Notebook: a 70-residue minibinder against an archaeal Roadblock/LAMTOR2 domain protein

Target, a Roadblock/LAMTOR2 domain-containing protein from Archaea: MVTTKEMLDKILSDLESAGGVELSAIVSRHGLLMVSTESGILSSEAFAALTATLYMSAESTTTRLSDEVPKSIIVETGTKHVVTVEAGPKALLVVLADNAGSLGLILNDMKSASEKIAKIL
Binder, starting design: PDNFELYQMLTPAQQDEFNDFMDDRNRGLAPVIAGKPDGTPYSRAAIARATDQVVADQRAKLEELVRENQ

A model of the two together, with the target as the first chain:
């Protein structure tokens, strides 16, 4: 029998295989880590909590500006993109990617993965 | 079991209670990350401690709710 966790893990594995994605995680909108890449920063409960805090702040901002919710949050550092997108009403998909990759392709791959996650959750 | 596995053991009403609890705890992190009222930042260690406390509270709350089902 395939568990919810195993189905979500397969989605992350496929996303990472497409290229450009270094690490990925699925986090509840409330900060609960659901699944993640086996190791690395995205596999920590602390990171999941911080992601939820970031999303709450972004949602407050876009709500105040135009009564909208964020579709995506993109944070660029000197070497990485950290991208968070909606994955249905219960979850967020988070990706760590090197700046060398195509952000447009990564966002498109994340959209496809997030649709699959939404159907499971 | 990990935290997600414990969460899945909860009733829908308990999941709502847990989610509200976590929203409150996560909301409390924003001021710590933003810095002190005088504009100086909290140390990285202080932010880490506040974040670790939220993680600990998450696990404790899940265990509390699971116990209520037993």
């Amino acid at each position: 029998m395939v568990t919810t966790k195993e189905m979500l893990d397969k989605i992350l594995s496929d996303l990472e295989s497409a290229g450009g994605v270094e690490l990925s995680a699925i986090v509840s909108r409330h900060g609960l880590l659901m699944v993640s890449t086996e190791s690395g920063i995205l596999s920590s409960e602390a990171f999941a909590a911080l992601t939820a805090t970031l999303y709450m702040s972004a949602e407050s901002t876009t709500t105040r500006l135009s009564d909208e919710v964020p579709k995506s949050i993109i944070v660029e550092t000197g070497t990485k993109h950290v991208v968070t997108v909606e994955a249905g009403p219960k979850a967020l998909l988070v990706v760590l990617a090197d700046n060398a990759g195509s952000l447009g392709l990564i966002l498109n791959d994340m959209k496809s993965a997030s649709e699959k996650i939404a159907k499971i959750l | 079991p990990d935290n997600f596995e414990l969460y899945q053991m909860l009733t829908p009403a308990q999941q709502d209670e847990f989610n509200d609890f976590m929203d409150d705890r996560n909301r409390g992190l924003a001021p710590v990350i933003a810095g002190k009222p005088d504009g100086t930042p909290y140390s990285r260690a202080a932010i880490a401690r506040a974040t670790d406390q939220v993680v600990a509270d998450q696990r404790a709350k899940l265990e509390e709710l699971v116990r209520e089902n037993q």

The site on the target combined a helix near the N-terminus (T4, K5, L8), a loop (R29 to L33) running into a strand at M34, and a second helix (E45 to M56). Most of it was nonpolar, with K5 adding a positive charge and H30 a polar, aromatic side chain. The binder met it with three helices. On helix 1 and the loop before it, D2 and E5 formed salt bridges with K5, F4 lay against K5, L8 and M34, and Y7 covered L32. On helix 2, N19, M22, D23 and N26 gathered around H30, while R27 reached M56. On helix 3, T51 and V55 met the target's second helix at E45, A46 and L50.

The structures and the effects on binding given here are all computed; none was measured in an experiment. Each round tested one substitution on the template, the best design so far, and the starting design was the first template.

1. Round 1 tested F4->L on helix 1 of the binder. F4 had lain against target residues K5, L8 and M34. The variant ranked worse, and the template stayed as it was. L4 still touched K5 and M34 but no longer L8, and the salt bridges from D2 and E5 to K5 were gone, though D2 and N3 picked up lesser contacts nearby. Leucine is smaller than phenylalanine and has no ring, so it probably filled this nonpolar spot less well.

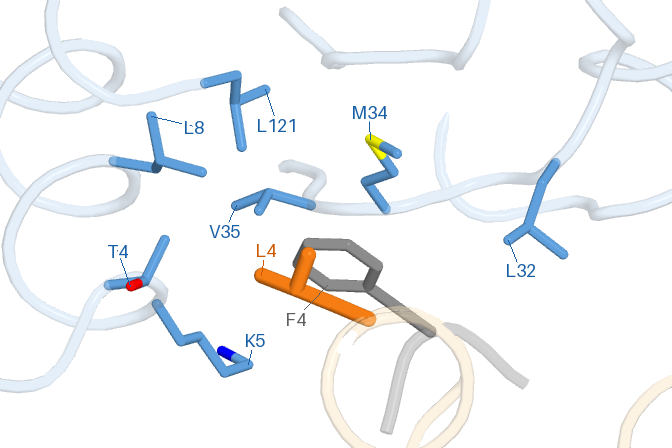
Close-up of F4->L with target residues T4, K5, L8, L32, M34, V35 and L121; the old side chain is gray, the new one orange and the target blue. Here and below, any dashes link polar atoms that lie close in one sampled model; some don't hold up in repeat predictions, and the text doesn't count them.

2. Round 2 tested V54->I on helix 3, where V54 only grazed target residue A49. Predicted affinity was essentially unchanged, and the substitution was not kept. I54 grazed A49 in the same way. The extra carbon seems to have found nothing new to touch.

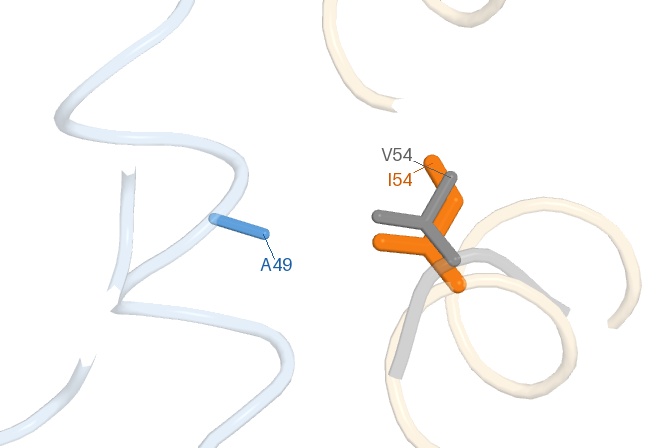
Close-up of V54->I with target residue A49.

3. Round 3 tested T51->W, also on helix 3. T51 had sat against A46 and L50 on the target's second helix. The variant scored level with the template, which was retained. W51 covered A49 and L50 instead of A46 and L50, and the salt bridge between the binder's E5 and the target's K5 disappeared from the model. The large ring probably exchanged one patch of nonpolar surface for a similar one.

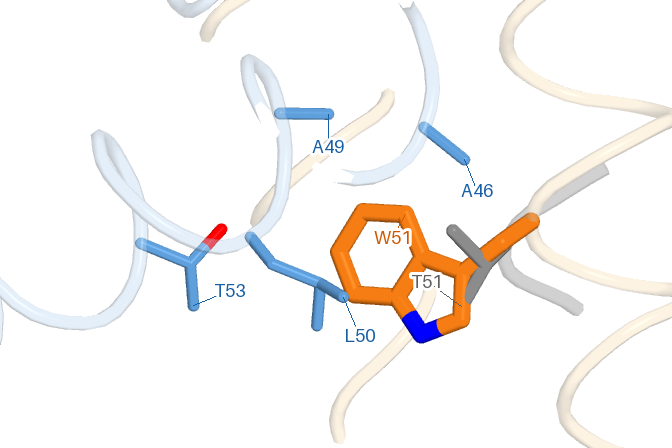
Close-up of T51->W with target residues A46, A49, L50 and T53.

4. Round 4 tested Q8->T on helix 1. Q8 had made only a marginal contact with target residue T4. No real change was predicted, and the template stood. T8, which is shorter, had no steady contact with the target at all. So little was at stake here before the substitution that a neutral result is unsurprising.

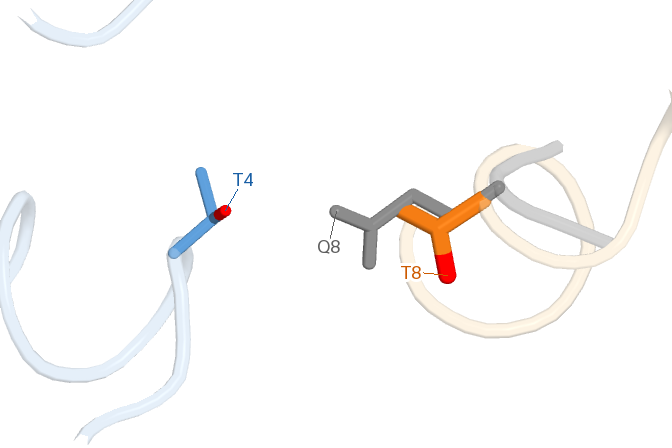
Close-up of Q8->T with target residue T4.

5. Round 5 tested M22->H on helix 2, where M22 had rested against H30 in the target's loop. The variant was inferior by the score, and M22 stayed. H22 formed a hydrogen bond to the backbone of H30 and touched G31, while N3 of the binder gained a contact with E45. These apparent gains did not translate into a better prediction. Histidine is more polar than methionine, and a likely reason is that the position prefers a nonpolar side chain.

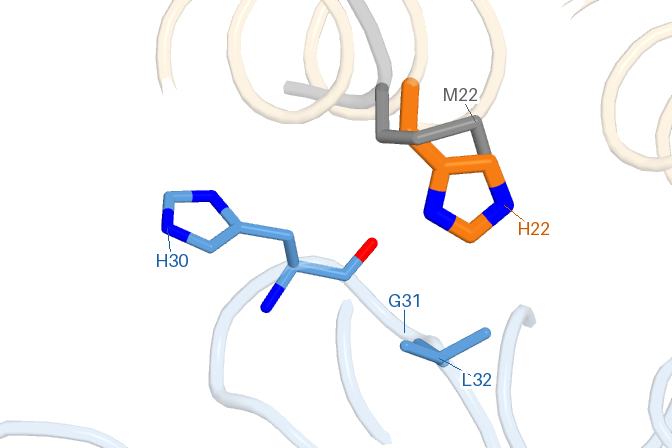
Close-up of M22->H with target residues H30, G31 and L32.

6. Round 6 tested N19->L, one turn earlier on helix 2. N19 had also lain against H30. The substitution was predicted to weaken binding, and it was dropped. L19 kept the contact with H30, and M22 added one with G31, but D23 of the binder lost its hydrogen bond to H30. That lost polar contact may account for the drop, since the new leucine touched the same residue as the asparagine before it.

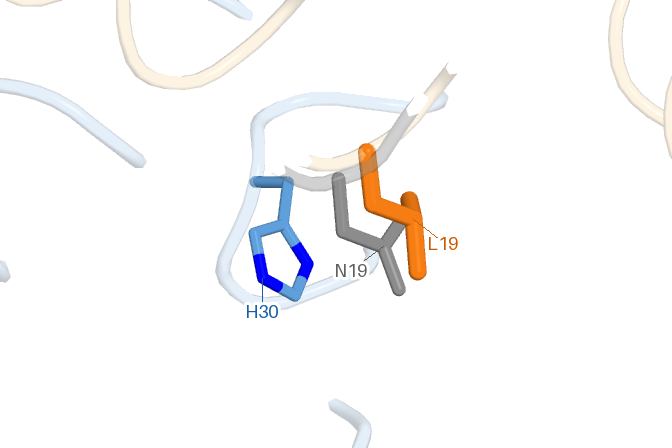
Close-up of N19->L with target residue H30.

7. Round 7 returned to position 22 with M22->L. The methionine was still in the template, in contact with H30. This time the variant ranked about the same, and the template was not updated. L22 kept H30 and reached L32 as well. Leucine and methionine are both nonpolar and similar in size, which probably explains why one could stand in for the other where histidine could not.

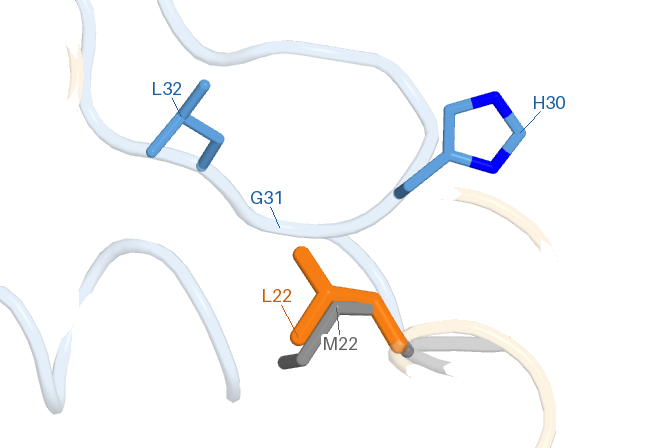
Close-up of M22->L with target residues H30, G31 and L32.

8. Round 8 tested N26->L on helix 2. The side chain of N26 had formed a hydrogen bond to the backbone of H30, and its own backbone had bonded to T53 on the target's second helix. The variant ranked better and became the new template. Both hydrogen bonds were gone, and L26 lay against H30, A49 and M56 instead. A nonpolar side chain probably suits the nonpolar surface of A49 and M56 better than an amide does, enough to outweigh the lost bonds in the prediction.

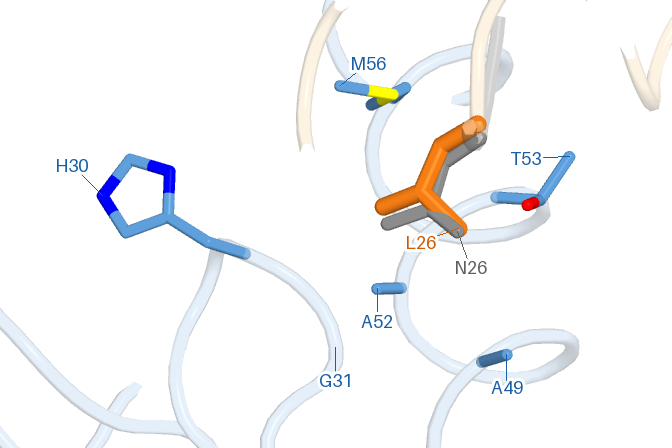
Close-up of N26->L with target residues H30, G31, A49, A52, T53 and M56.

9. Round 9, now with L26 in place, tested Y42->R in the binder's loop between helices 2 and 3. Y42 had no steady contact with the target. The variant outperformed the template in silico and replaced it, so the template now carried N26->L + Y42->R. R42 did not touch the target either, and no other contact changed. The contacts therefore leave this gain unexplained.

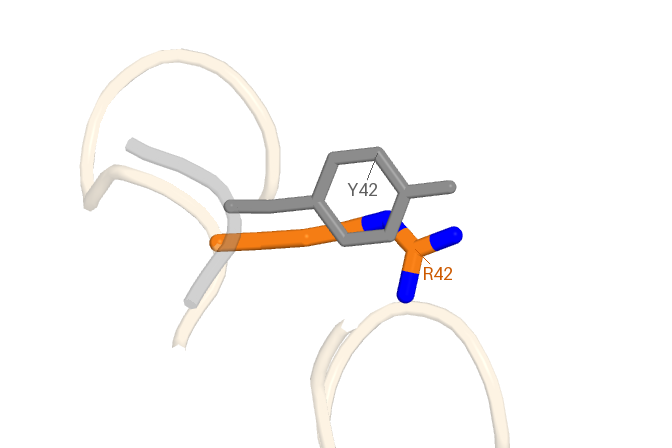
Close-up of Y42->R, where no target residue is near enough to be drawn.

10. Round 10 tested F4->I. In this template F4 lay against L8 and M34 of the target. The predicted affinity was much lower, and F4 was kept. I4 held on to M34 but lost L8, and the salt bridge from E5 to K5 went too, while N3 gained a hydrogen bond to E45. As with leucine, the side chain was smaller and lacked a ring, which probably left the nonpolar spot underfilled. The contacts do not show why isoleucine fell so far.

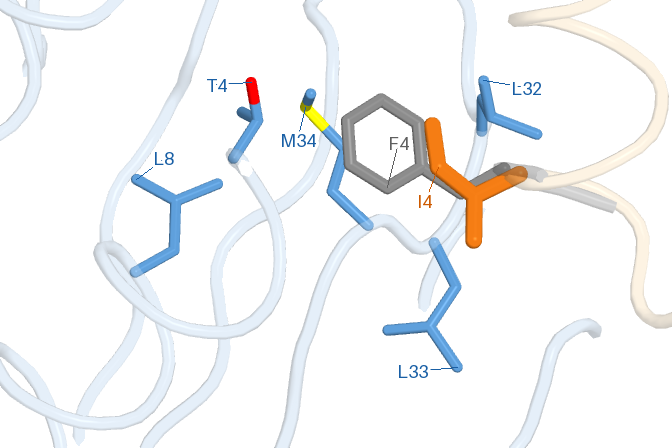
Close-up of F4->I with target residues T4, L8, L32, L33 and M34.

11. Round 11 tested P31->A, near the end of helix 2. P31 had no steady contact with the target. The variant was superior by the score and was carried forward, giving a template with N26->L + Y42->R + P31->A. A31 made no contact of its own, though R27 of the binder now lay against M56. Alanine fits a helix more comfortably than proline, so the benefit may have come through the binder's own shape.

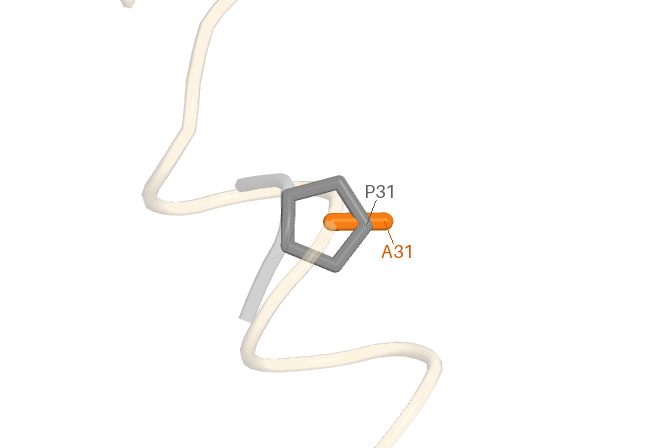
Close-up of P31->A, where no target residue is near enough to be drawn.

12. Round 12 tested Q58->G on helix 3. The side chain of Q58 had formed a hydrogen bond to the backbone of G31 and rested against L32. Despite what was removed, the variant came out on a par with the template, which was left alone. G58 had no steady contact with the target. F4 lost L8 and D23 lost its packing against H30, while N3 gained contacts with L32 and E45. Those new contacts may have offset part of the loss.

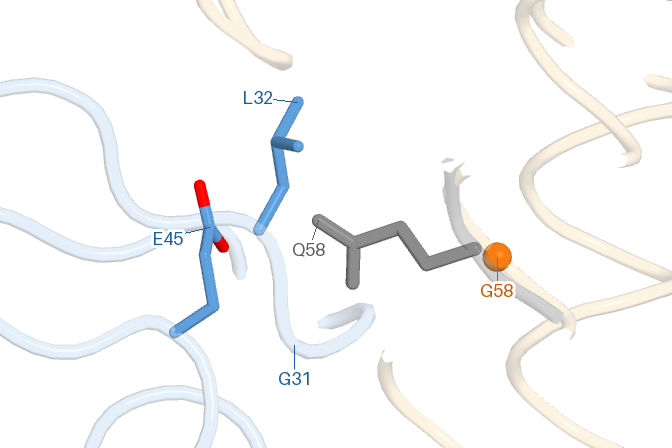
Close-up of Q58->G with target residues G31, L32 and E45.

13. Round 13 repeated F4->L, now in the improved template, where F4 touched K5, L8 and M34. It again ranked worse, and the phenylalanine stayed. L4 kept only M34, and E5 lost its salt bridge with K5. The result agrees with the first test of this substitution, and the same inference holds: the smaller side chain, without a ring, probably covers less of the nonpolar surface.

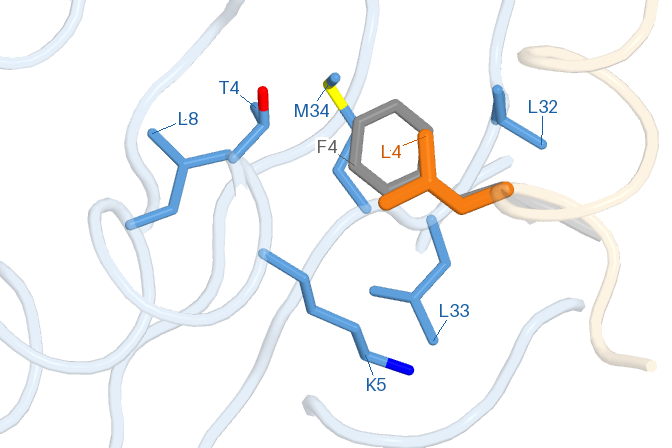
Close-up of F4->L in the later template with target residues T4, K5, L8, L32, L33 and M34.

14. Round 14 tested L26->W at the position changed in round 8. L26 had lain against H30, A49 and M56. The variant ranked far below the template, and L26 was kept. W26 formed a hydrogen bond to the backbone of H30 and touched H30, G31 and A49, but it lost M56. Around it, M22 lost H30 and R27 lost M56. Tryptophan is much larger than leucine, and it was probably too bulky here, disturbing its neighbors.

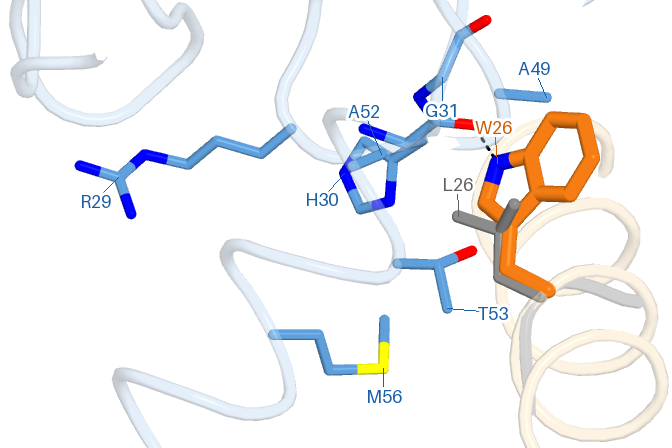
Close-up of L26->W with target residues R29, H30, G31, A49, A52, T53 and M56.

15. Round 15 tested Y7->W on helix 1, where Y7 had covered L32 in the target's loop. The score hardly moved, and the template was unchanged. W7 also lay against L32, while D23 lost its packing against H30. One aromatic side chain seems to have done the work of the other.

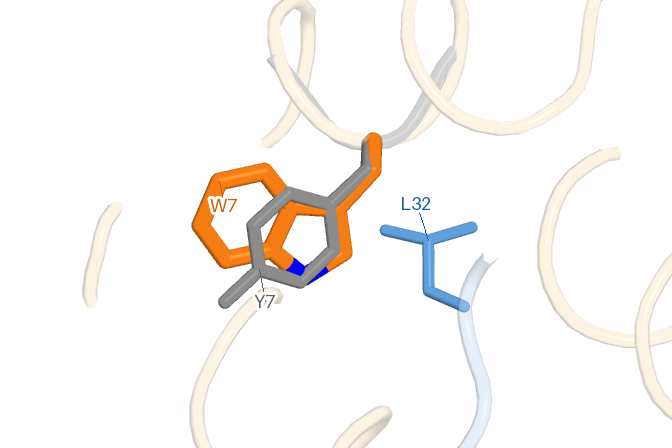
Close-up of Y7->W with target residue L32.

16. Round 16 tested T51->L, at the helix 3 position where tryptophan had been tried. T51 was in contact with A46 and L50. The variant matched the template without beating it, so T51 remained. L51 touched the same two residues, and D23 again lost its packing against H30. With the direct contacts the same, a flat result is plausible.

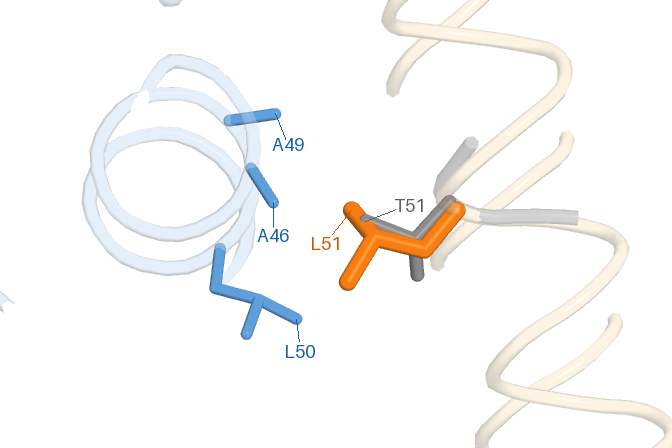
Close-up of T51->L with target residues A46, A49 and L50.

17. Round 17 tested A30->Q on helix 2, where A30 had made only slight contact with T53. Predicted binding was about the same, and the substitution was not adopted. That was despite a longer list of contacts: Q30 formed hydrogen bonds to the backbone of T53 and to S57 and lay against T53 and M56, while L26 and L29 also reached T53. R27, however, lost M56. A long, polar side chain may pay for new bonds by giving up water and freedom of movement.

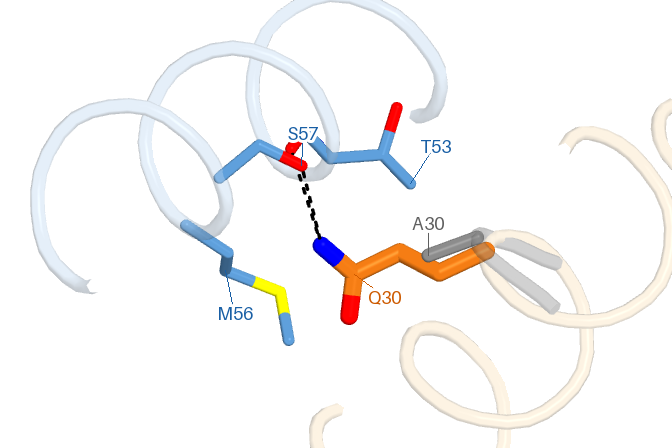
Close-up of A30->Q with target residues T53, M56 and S57.

18. Round 18 tested Y7->L. Y7 was again the residue covering L32. The variant neither gained nor lost appreciably, and Y7 stayed. L7 kept L32, and N3, F4 and F18 of the binder gathered on the same residue. Leucine is nonpolar, which is probably enough to cover L32 without a ring.

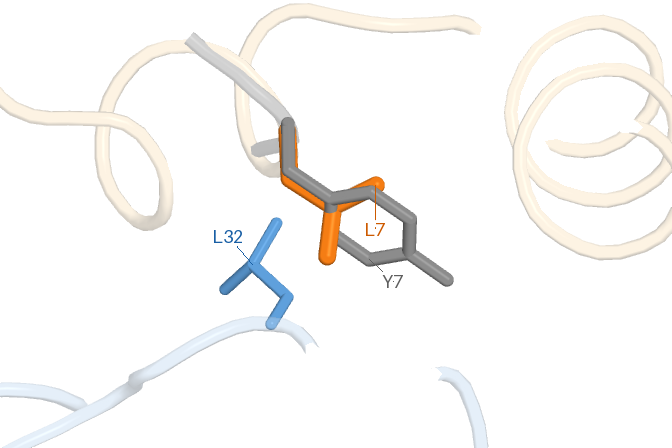
Close-up of Y7->L with target residue L32.

The best design overall was the template from round 11, carrying N26->L + Y42->R + P31->A. It ranked far better than the starting design, and its interface was predicted with confidence.

Binder, final design: PDNFELYQMLTPAQQDEFNDFMDDRLRGLAAVIAGKPDGTPRSRAAIARATDQVVADQRAKLEELVRENQ

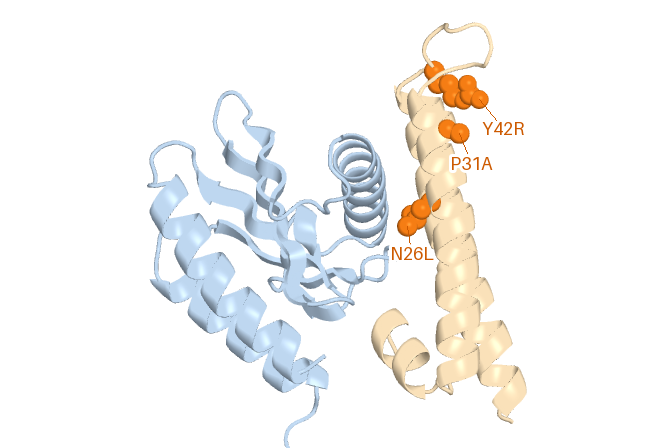
The whole final complex, with the target in pale blue, the binder in pale orange and the side chains that differ from the start as orange spheres.

What this target wants from a binder, as far as the predictions go, is a few well-fitted nonpolar side chains. Position 4 mattered most clearly: they favor phenylalanine against K5, L8 and M34, and both leucine and isoleucine cost predicted affinity. Position 26 favors leucine against H30, A49 and M56, over the polar asparagine and the oversized tryptophan. Position 22 accepts methionine or leucine near H30 but not histidine, and position 19 favors asparagine over leucine.

Other contact positions were tolerant. Position 7 took tyrosine, tryptophan or leucine over L32, and position 51 took threonine, tryptophan or leucine on the second helix. At positions 30 and 58, adding or removing hydrogen bonds left the ranking about level, so a longer list of contacts is a poor guide by itself. The acidic residues D2 and E5 suit the positive charge of K5, and D23 bonds to H30, but none of the three was itself substituted, so their worth remains an inference.

Away from the interface, the predictions favor arginine at position 42 and alanine at position 31, for reasons the contacts do not settle. What they advise against is shrinking the side chain at position 4, placing a very large one at position 26, or trading nonpolar for polar at position 22.